A phenylalanine, set between two leucines on a β-strand, was the most distinctive residue of the site on this target, the exosporium leader peptide from Bacillaceae. All structures and binding effects described here came from computation, not from experiment.

Target sequence: MVTVKSFSFNEAAIGSFSLPLTLPAGQEFFLTSIIASNIAPGDQLKFDGTIGWSVNAVLPGLAELIIRIRRGSSTGPVVFETSDNLFLSVNLGGSLLGNITTSVNHAEIAQVGTPTSETYFLTARFQNLLNIGTTSIVGPVHFSGTVYGP

The starting design was a 93-residue minibinder that could not be placed on the target with confidence: LFVYRDQFSYPYSSSAASLAERRRRRRDRLERLKAFAREESRELLAALREALDDDGGGGGSSSDAARILILILAIARLYVLFEYLERELRRFQ

Folding the sequences together gives this model.
């Protein structure tokens, strides 16, 4: 049996002041962060996240949302990356294609020597091939971190 | 609306083995996207042939012409995407 030593989360709700957020392609953007406390060597870390985004396109193309978990700072070492890809063909209505939800699920064994706390950063980057239209983070953005010990 | 959706996740460790695995998975993803783009091109070409072969004449409305134009543009963009994927795959050689 493992015990929960630390749990924290942050979120930005749909319609909050910070959303929707339209991002230029190629630029990595900070979404949120959490603090994982009371980490000992060998503890288990679990990260969970939900990122709602949308694509508004008229012509075929590839839209890619790259989500990363970084340790220490919004530019620190990447510990996990996920890439959600949409290949859009023909949009018969020419209207907004709707919202997409990307999930982040990651677990790892803590590779710390002695530190007891660490901040983890959730970042996003769009990689729109052929400039197919507008991509936005529309929410929700939810990110949690859990530390498990013996 | 959506034709294809694929989510890929990579555990990032500092090890060289993890880096090599991420590169291999990225290459495999690009190959799958290329195969999908090829198949989608065949589907769109078939749809274009059907739209052009309509001998009913009565389908000459502005919506029919717009649909044909969209199909032509879509096929052209898939060709550009295919060329892009070919270039990216060569970088993994």
């Amino acid at each position: 049996m493992v015990t929960v030593k630390s749990f924290s989360f942050n979120e930005a709700a749909i319609g909050s002041f910070s959303l929707p957020l339209t991002l230029p392609a190629g630029q990595e953007f900070f979404l949120t962060s959490i603090i994982a406390s009371n980490i000992a060597p060998g503890d288990q870390l679990k990260f969970d996240g939900t990122i709602g985004w949308s694509v508004n396109a008229v012509l075929p193309g590839l839209a890619e949302l790259i989500i990363r978990i970084r340790r220490g700072s919004s530019t620190g070492p990447v510990v996990f990356e996920t890439s959600d890809n949409l290949f859009l063909s023909v949009n018969l209505g020419g209207s907004l294609l709707g919202n997409i939800t990307t999930s982040v699920n990651h677990a790892e064994i803590a590779q710390v020597g002695t530190p007891t706390s660490e901040t983890y950063f959730l970042t996003a980057r769009f990689q729109n091939l052929l400039n197919i239209g507008t991509t936005s983070i529309v929410g929700p953005v939810h990110f949690s971190g859990t530390v498990y010990g013996p | 609306l959506f034709v294809y959706r694929d989510q890929f996740s990579y555990p990032y460790s500092s090890s060289a083995a993890s880096l090599a695995e991420r590169r291999r998975r990225r290459r495999d993803r690009l190959e799958r996207l290329k195969a999908f783009a090829r198949e989608e091109s065949r589907e769109l070409l078939a749809a274009l042939r059907e739209a052009l072969d309509d001998d009913g004449g009565g389908g000459g409305s502005s919506s029919d012409a717009a649909r044909i134009l969209i199909l032509i543009l879509a096929i052209a963009r898939l060709y550009v995407l295919f060329e892009y994927l070919e270039r990216e795959l060569r970088r993994f050689q």

Each variant added mutations to the working design, the best binder up to that point, and was compared with it.

## Variant 1: L1R and L71A

L1R put a charge at the binder's N-terminus, and L71A shortened a side chain in its second helix. Without a reliable starting pose, neither leucine had known contacts. The variant was predicted to bind more weakly and was dropped. Its pose was also uncertain, so no contact explained the loss.

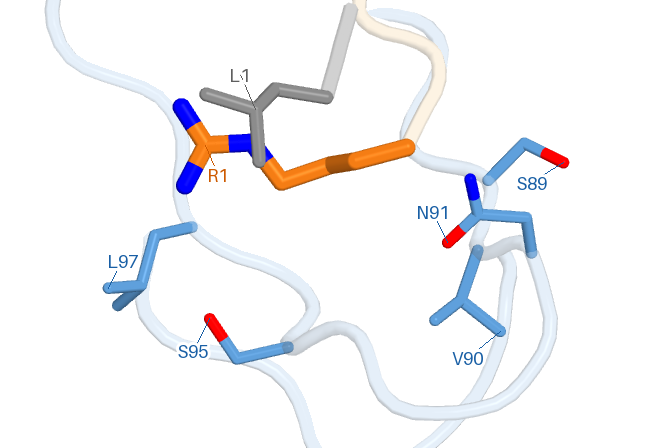
L1R near target Ser89, Val90 and Asn91, with the old side chain in gray, the new one in orange and target residues in blue. Each close-up shows one of several predicted models, with close polar atoms joined by dashes; the discussion ignores those that don't recur across predictions.

## Variant 2: R29F and Y84W

R29F replaced an arginine in the first helix, and Y84W enlarged an aromatic residue in the second; neither original had assignable contacts. Adding the pair made predicted binding tighter, and this became the working design.

A defined pose emerged, with the binder's first strand running along the target's strand from Glu81 to Phe87. Binder Phe29 rested against target Asn85, and binder Trp84 against target Leu129. Added nonpolar surface may have helped seat the helices, although neither mutation could be credited alone.

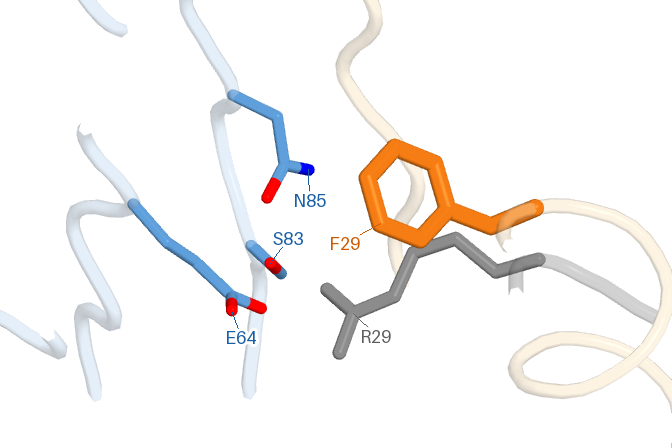
R29F beside target Glu64, Ser83 and Asn85.

## Variant 3: Y4M and R5L

Y4M and R5L altered the binder's first strand. Tyr4 had lain against target Phe87 and shared a backbone hydrogen bond with it. Arg5 had formed a salt bridge with target Asp84, touched Ile100 and hydrogen-bonded to the Thr101 backbone. The modelled result was a loss of binding, and the pair was discarded. The pose became unreliable, plausibly because methionine lacks a ring and leucine cannot replace arginine's polar interactions.

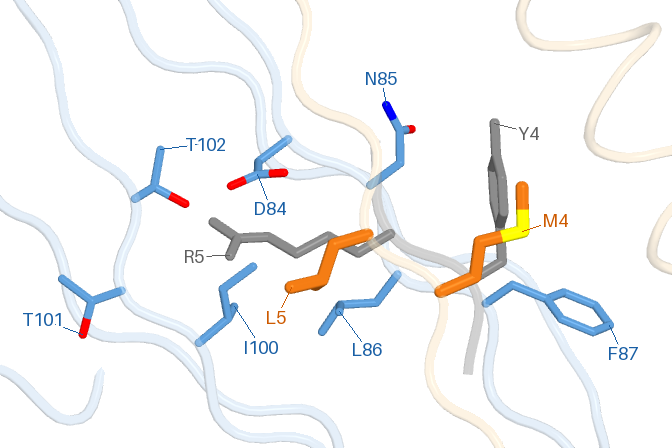
Y4M and R5L with target Asp84, Phe87, Ile100 and Thr101.

## Variant 4: L1N and S9W

L1N changed a terminal residue that had only grazed target Ser89. S9W replaced a serine that had contacted target Phe80 and Thr82, hydrogen-bonding to the latter. This form performed on a par with the working design in the prediction and was not kept.

Binder Asn1 reached target Asn91, while Trp9 retained the serine's neighbors without its hydrogen bond. Binder Phe2 and Arg5 added packing against target Ser89 and Asp84, respectively. Gains and losses may have cancelled.

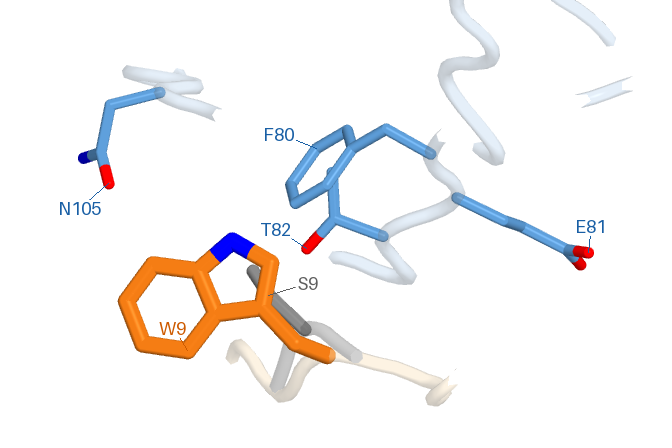
S9W next to target Phe80, Glu81 and Thr82.

## Variant 5: R5Q and E40P

R5Q neutralized the binder's partner for target Asp84. E40P replaced a first-helix glutamate that had hydrogen-bonded to target Ser89. The predicted change in binding was a large decrease, so the working design stood. No dependable pose remained. Glutamine cannot form a salt bridge and proline tends to break helices, so either could have been responsible.

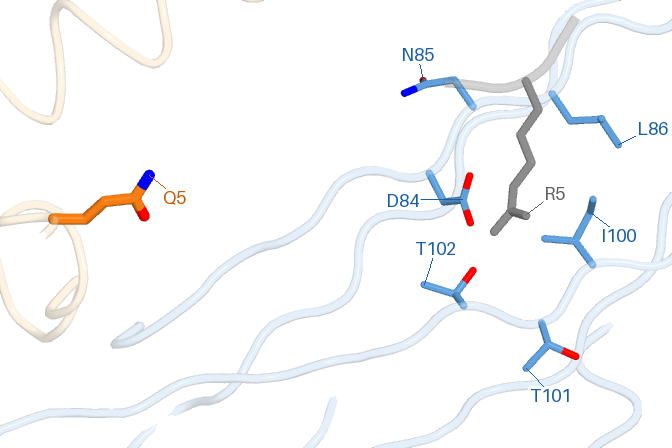
R5Q, overlaid on the earlier design's pose, near target Asp84, Ile100 and Thr101.

## Variant 6: L71A and R77L

L71A and R77L both fell in the second helix. Leu71 had touched target Leu92, while Arg77 had lain across target Leu59 and Pro60 and hydrogen-bonded to the Pro60 backbone. Computationally, the variant bound less favorably, and it was set aside. Its placement was uncertain. Alanine probably offered too little reach, or leucine, though suited to nonpolar neighbors, failed to make up for the hydrogen bond.

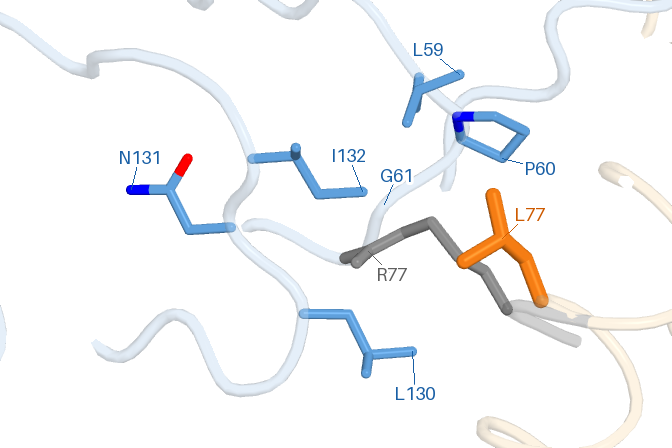
R77L by target Leu59, Pro60 and Leu130.

## Variant 7: Y4S and L78A

Y4S and L78A shrank binder residues that had met target Phe87, one from the strand and one from the second helix. Binding was expected to be much weaker, and neither mutation was retained. The model gave no trustworthy pose, likely because small side chains left the target's ring poorly covered.

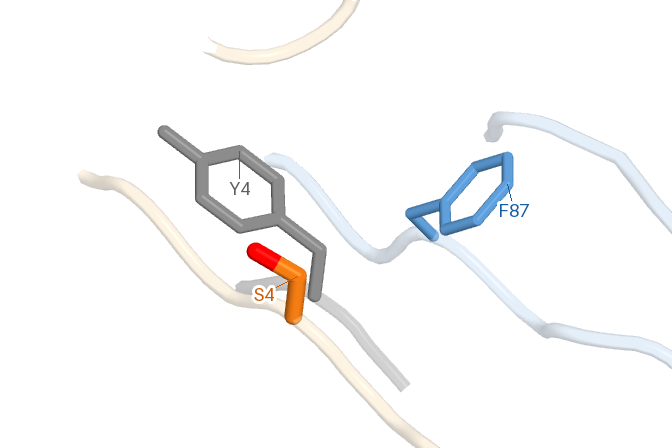
Y4S and target Phe87.

## Variant 8: R5W and L81K

R5W put an aromatic ring in place of the arginine paired with target Asp84. L81K introduced a charge where leucine had contacted target Phe87. Together they made computed binding far weaker and were rejected. The binder no longer docked convincingly, perhaps through loss of the salt bridge, the cost of burying lysine, or both.

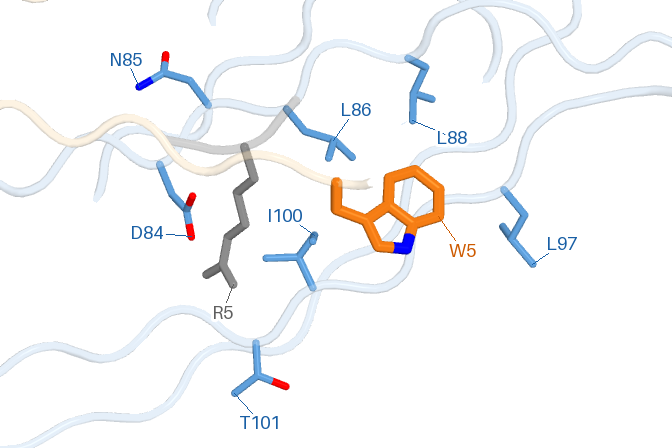
R5W, superposed on the earlier design's pose, near target Asp84, Leu86 and Ile100.

## Variant 9: F29N and A74W

F29N removed the binder ring lying on target Asn85, and A74W enlarged an alanine that had sat against target Pro60. The predicted result was a loss of binding, leaving the working design unchanged. With the pose in doubt, lost packing at position 29 and crowding at position 74 were both possible causes.

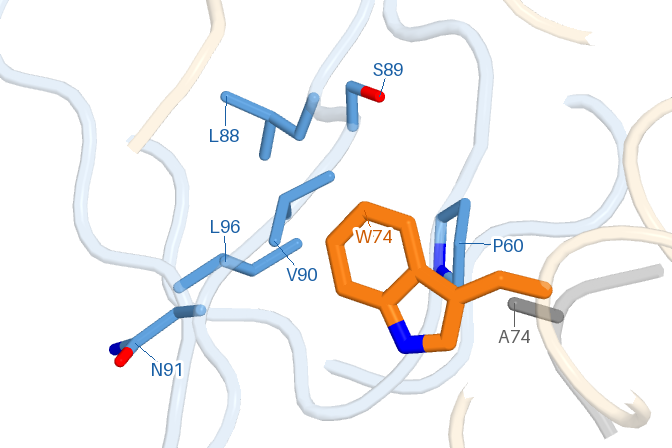
A74W among target Pro60, Leu88 and Val90.

## Variant 10: Q7N and A74M

Q7N shortened a glutamine that had touched target Asp84 and hydrogen-bonded to Thr82 and the Ser103 backbone. A74M lengthened the alanine facing target Pro60. This form performed worse in the model and was not adopted. It had no settled pose. Asparagine may have been too short for those bonds, or methionine too large for the space.

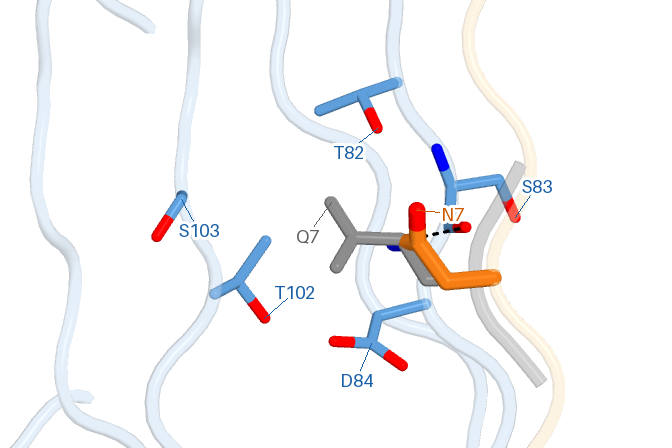
Q7N with target Thr82, Asp84 and Ser103.

## Variant 11: F8S and W84L

F8S replaced a strand residue that had packed against target Ser83 and hydrogen-bonded through its backbone to Thr82 and Ser83. W84L reduced the side chain resting on target Leu129. The predicted change in binding was essentially none, and the working design was kept.

Binder Ser8 lost the packing but preserved the backbone bonds, while Leu84 only brushed target Leu129 and Leu130. Position 8 apparently contributed mainly through its backbone, and tryptophan did not seem essential at position 84.

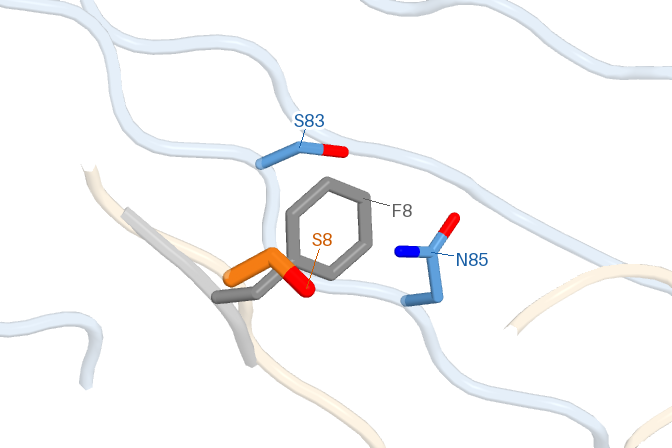
F8S alongside target Ser83 and Asn85.

## Variant 12: V3F

V3F enlarged a strand valine that had contacted target Leu86 and Leu88. Computationally, the variant bound comparably to the working design, so valine stayed. Phenylalanine met the same leucines, and binder Glu40 gained packing against target Ser89. The patch seemed to accept either hydrophobic residue without rewarding extra bulk.

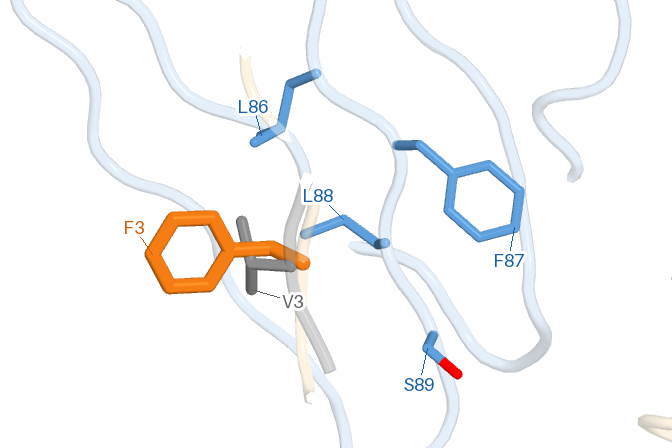
V3F facing target Leu86 and Leu88.

## Variant 13: Y12V

Y12V changed a loop residue just beyond the binder's first strand, where tyrosine had touched target Val78 and Val79. The variant was predicted to bind much more strongly and became the working design.

Valine kept those contacts and added target Phe80, suggesting that a compact, branched side chain fitted this nonpolar patch more closely. The gain came even though binder Arg22 approached the like-charged target Arg68 and binder Arg67 lost contact with target Leu92.

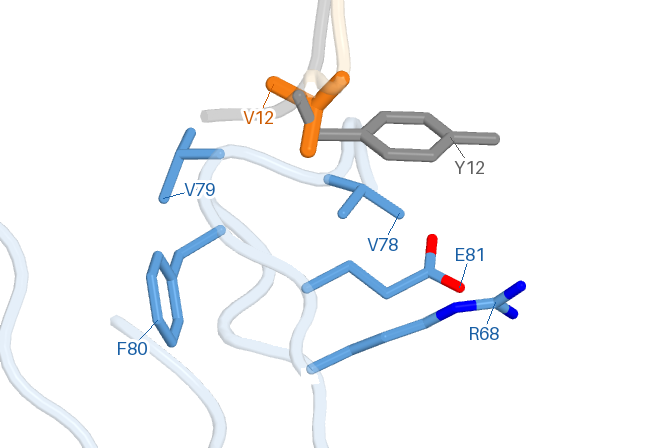
Y12V against target Val78, Val79 and Phe80.

## Variant 14: Q7R

Q7R placed a positive charge where glutamine had touched target Asp84 and hydrogen-bonded to Thr82 and Ser103. Adding it made predicted binding far weaker, so glutamine was retained.

Arginine formed a salt bridge with target Asp84 but lost the hydrogen bonds. Binder Arg5 also lost contact with target Leu86, and binder Trp84 with target Leu130. Since Arg5 already paired with that aspartate, another charge was probably worth less than glutamine's precise fit.

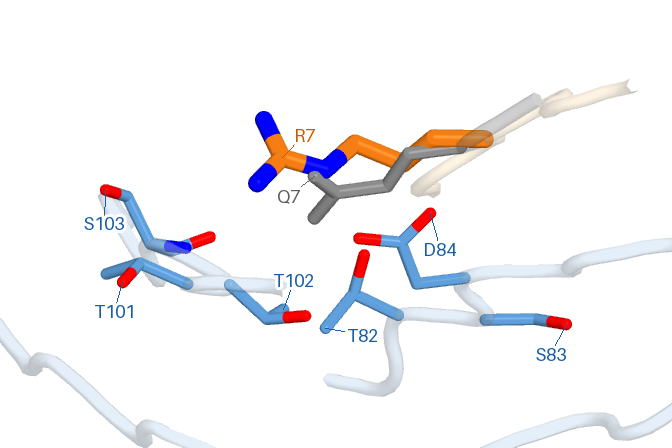
Q7R near target Thr82, Asp84 and Ser103.

## Variant 15: R26A and F36M

R26A and F36M altered the first helix, where Arg26 had formed a salt bridge with target Glu64 and Phe36 had contacted target Phe87. The modelled result was a severe loss of binding, and both were discarded. The pose was no longer reliable. Removing the charge pair, the aromatic contact or both may have loosened the helix from the target.

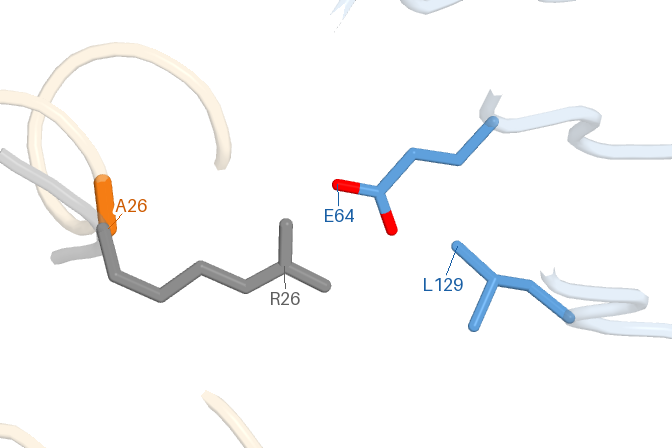
R26A with target Glu64 and Leu129.

## Variant 16: Q7N and L71F

Q7N shortened the glutamine bonded to target Thr82 and Ser103. L71F enlarged a leucine that by then had no consistent target contact. This form performed far worse in the prediction and was dropped. No clear pose was found. The result fitted a need for glutamine at position 7, although harm from the phenylalanine could not be excluded.

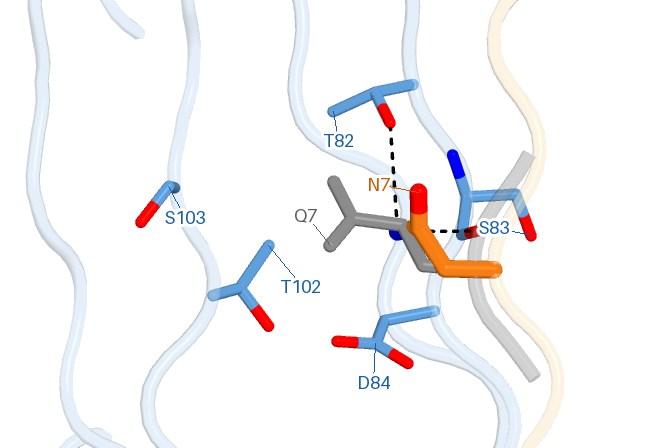
Q7N beside target Thr82, Ser83 and Ser103.

## Variant 17: R22H and I70T

R22H replaced an arginine that had formed a salt bridge with target Glu81 while lying near target Arg68. I70T replaced an isoleucine touching target Val90 and Leu92. The predicted change in binding was a steep decrease, and the working design stood.

Binder His22 scarcely reached target Glu81, Thr70 kept only target Leu92, and Arg5 lost target Leu86. Any relief of charge repulsion was apparently outweighed by the lost salt bridge, the reduced packing or both.

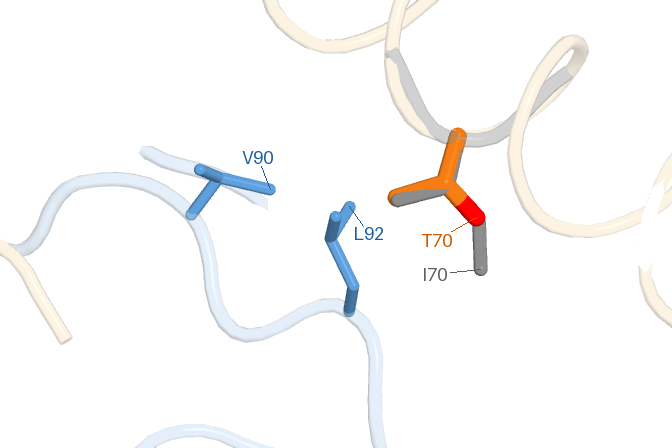
I70T near target Val90 and Leu92, with the old binder overlaid on the new pose.

## Variant 18: L1S and Y4W

L1S changed the terminal leucine, which had lightly touched target Ser89 and Val90. Y4W enlarged the aromatic residue lying on target Phe87. Computationally, the variant bound more favorably, and both mutations were kept.

Binder Ser1 only skimmed target Ser89, and Trp4 preserved the packing and backbone bond with target Phe87. Binder Glu40 gained packing on target Ser89, and binder Arg67 and Leu71 met target Leu92, while binder Arg5 lost target Leu86. The broader ring may have seated the binder better, but its effect was not separated from that of L1S.

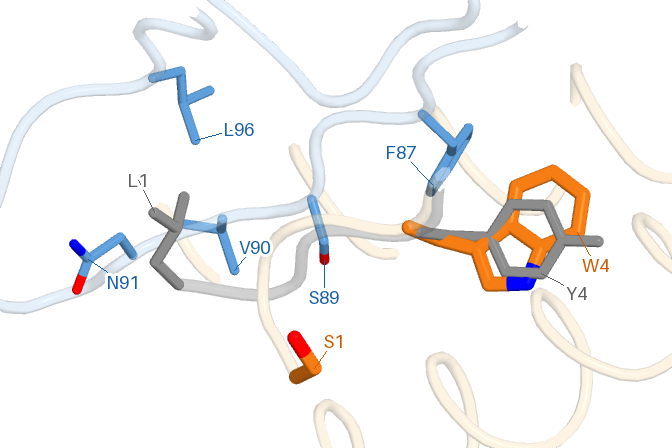
Y4W and L1S with target Phe87, Ser89 and Val90.

## What the target favored

The best design overall was variant 18, carrying L1S, Y4W, Y12V, R29F and Y84W. It had a confidently modelled interface and was predicted to bind far better than the start.

Final sequence: SFVWRDQFSYPVSSSAASLAERRRRRRDFLERLKAFAREESRELLAALREALDDDGGGGGSSSDAARILILILAIARLYVLFEWLERELRRFQ

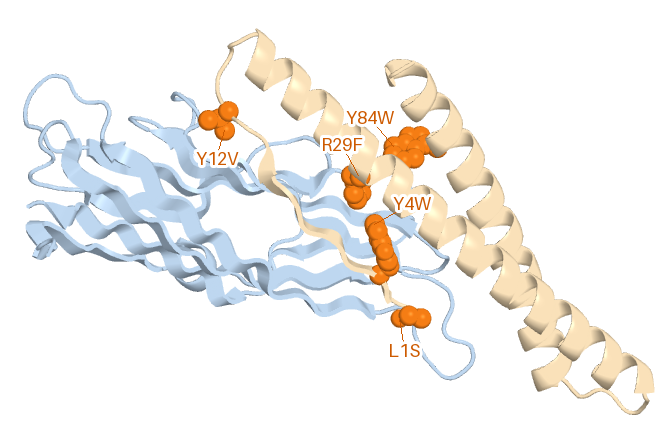
The final complex, with the target in pale blue, the binder in pale orange and the mutated side chains as orange spheres.

The predictions favored a binder strand paired by backbone hydrogen bonds with target Glu81 through Ser89, with hydrophobic residues gathered around target Phe87: an aromatic at binder position 4, plus Leu33, Phe36, Leu78 and Leu81. The clearest single gain came from a compact valine at binder position 12, against target Val78, Val79 and Phe80.

Among polar contacts, the models favored glutamine at binder position 7 for target Thr82 and Ser103, and arginines at positions 5, 22 and 26 for target Asp84, Glu81 and Glu64. The evidence for those arginines came from paired mutations, as did that for keeping Phe29 on target Asn85, and Arg77 and a small Ala74 by target Pro60. Binder positions 1, 3, 8, 9 and 84 tolerated some variation.

The predictions argued against arginine at binder position 7 and, less directly, against shrinking or charging the side chains around target Phe87, giving up the salt bridges or placing proline in the first helix.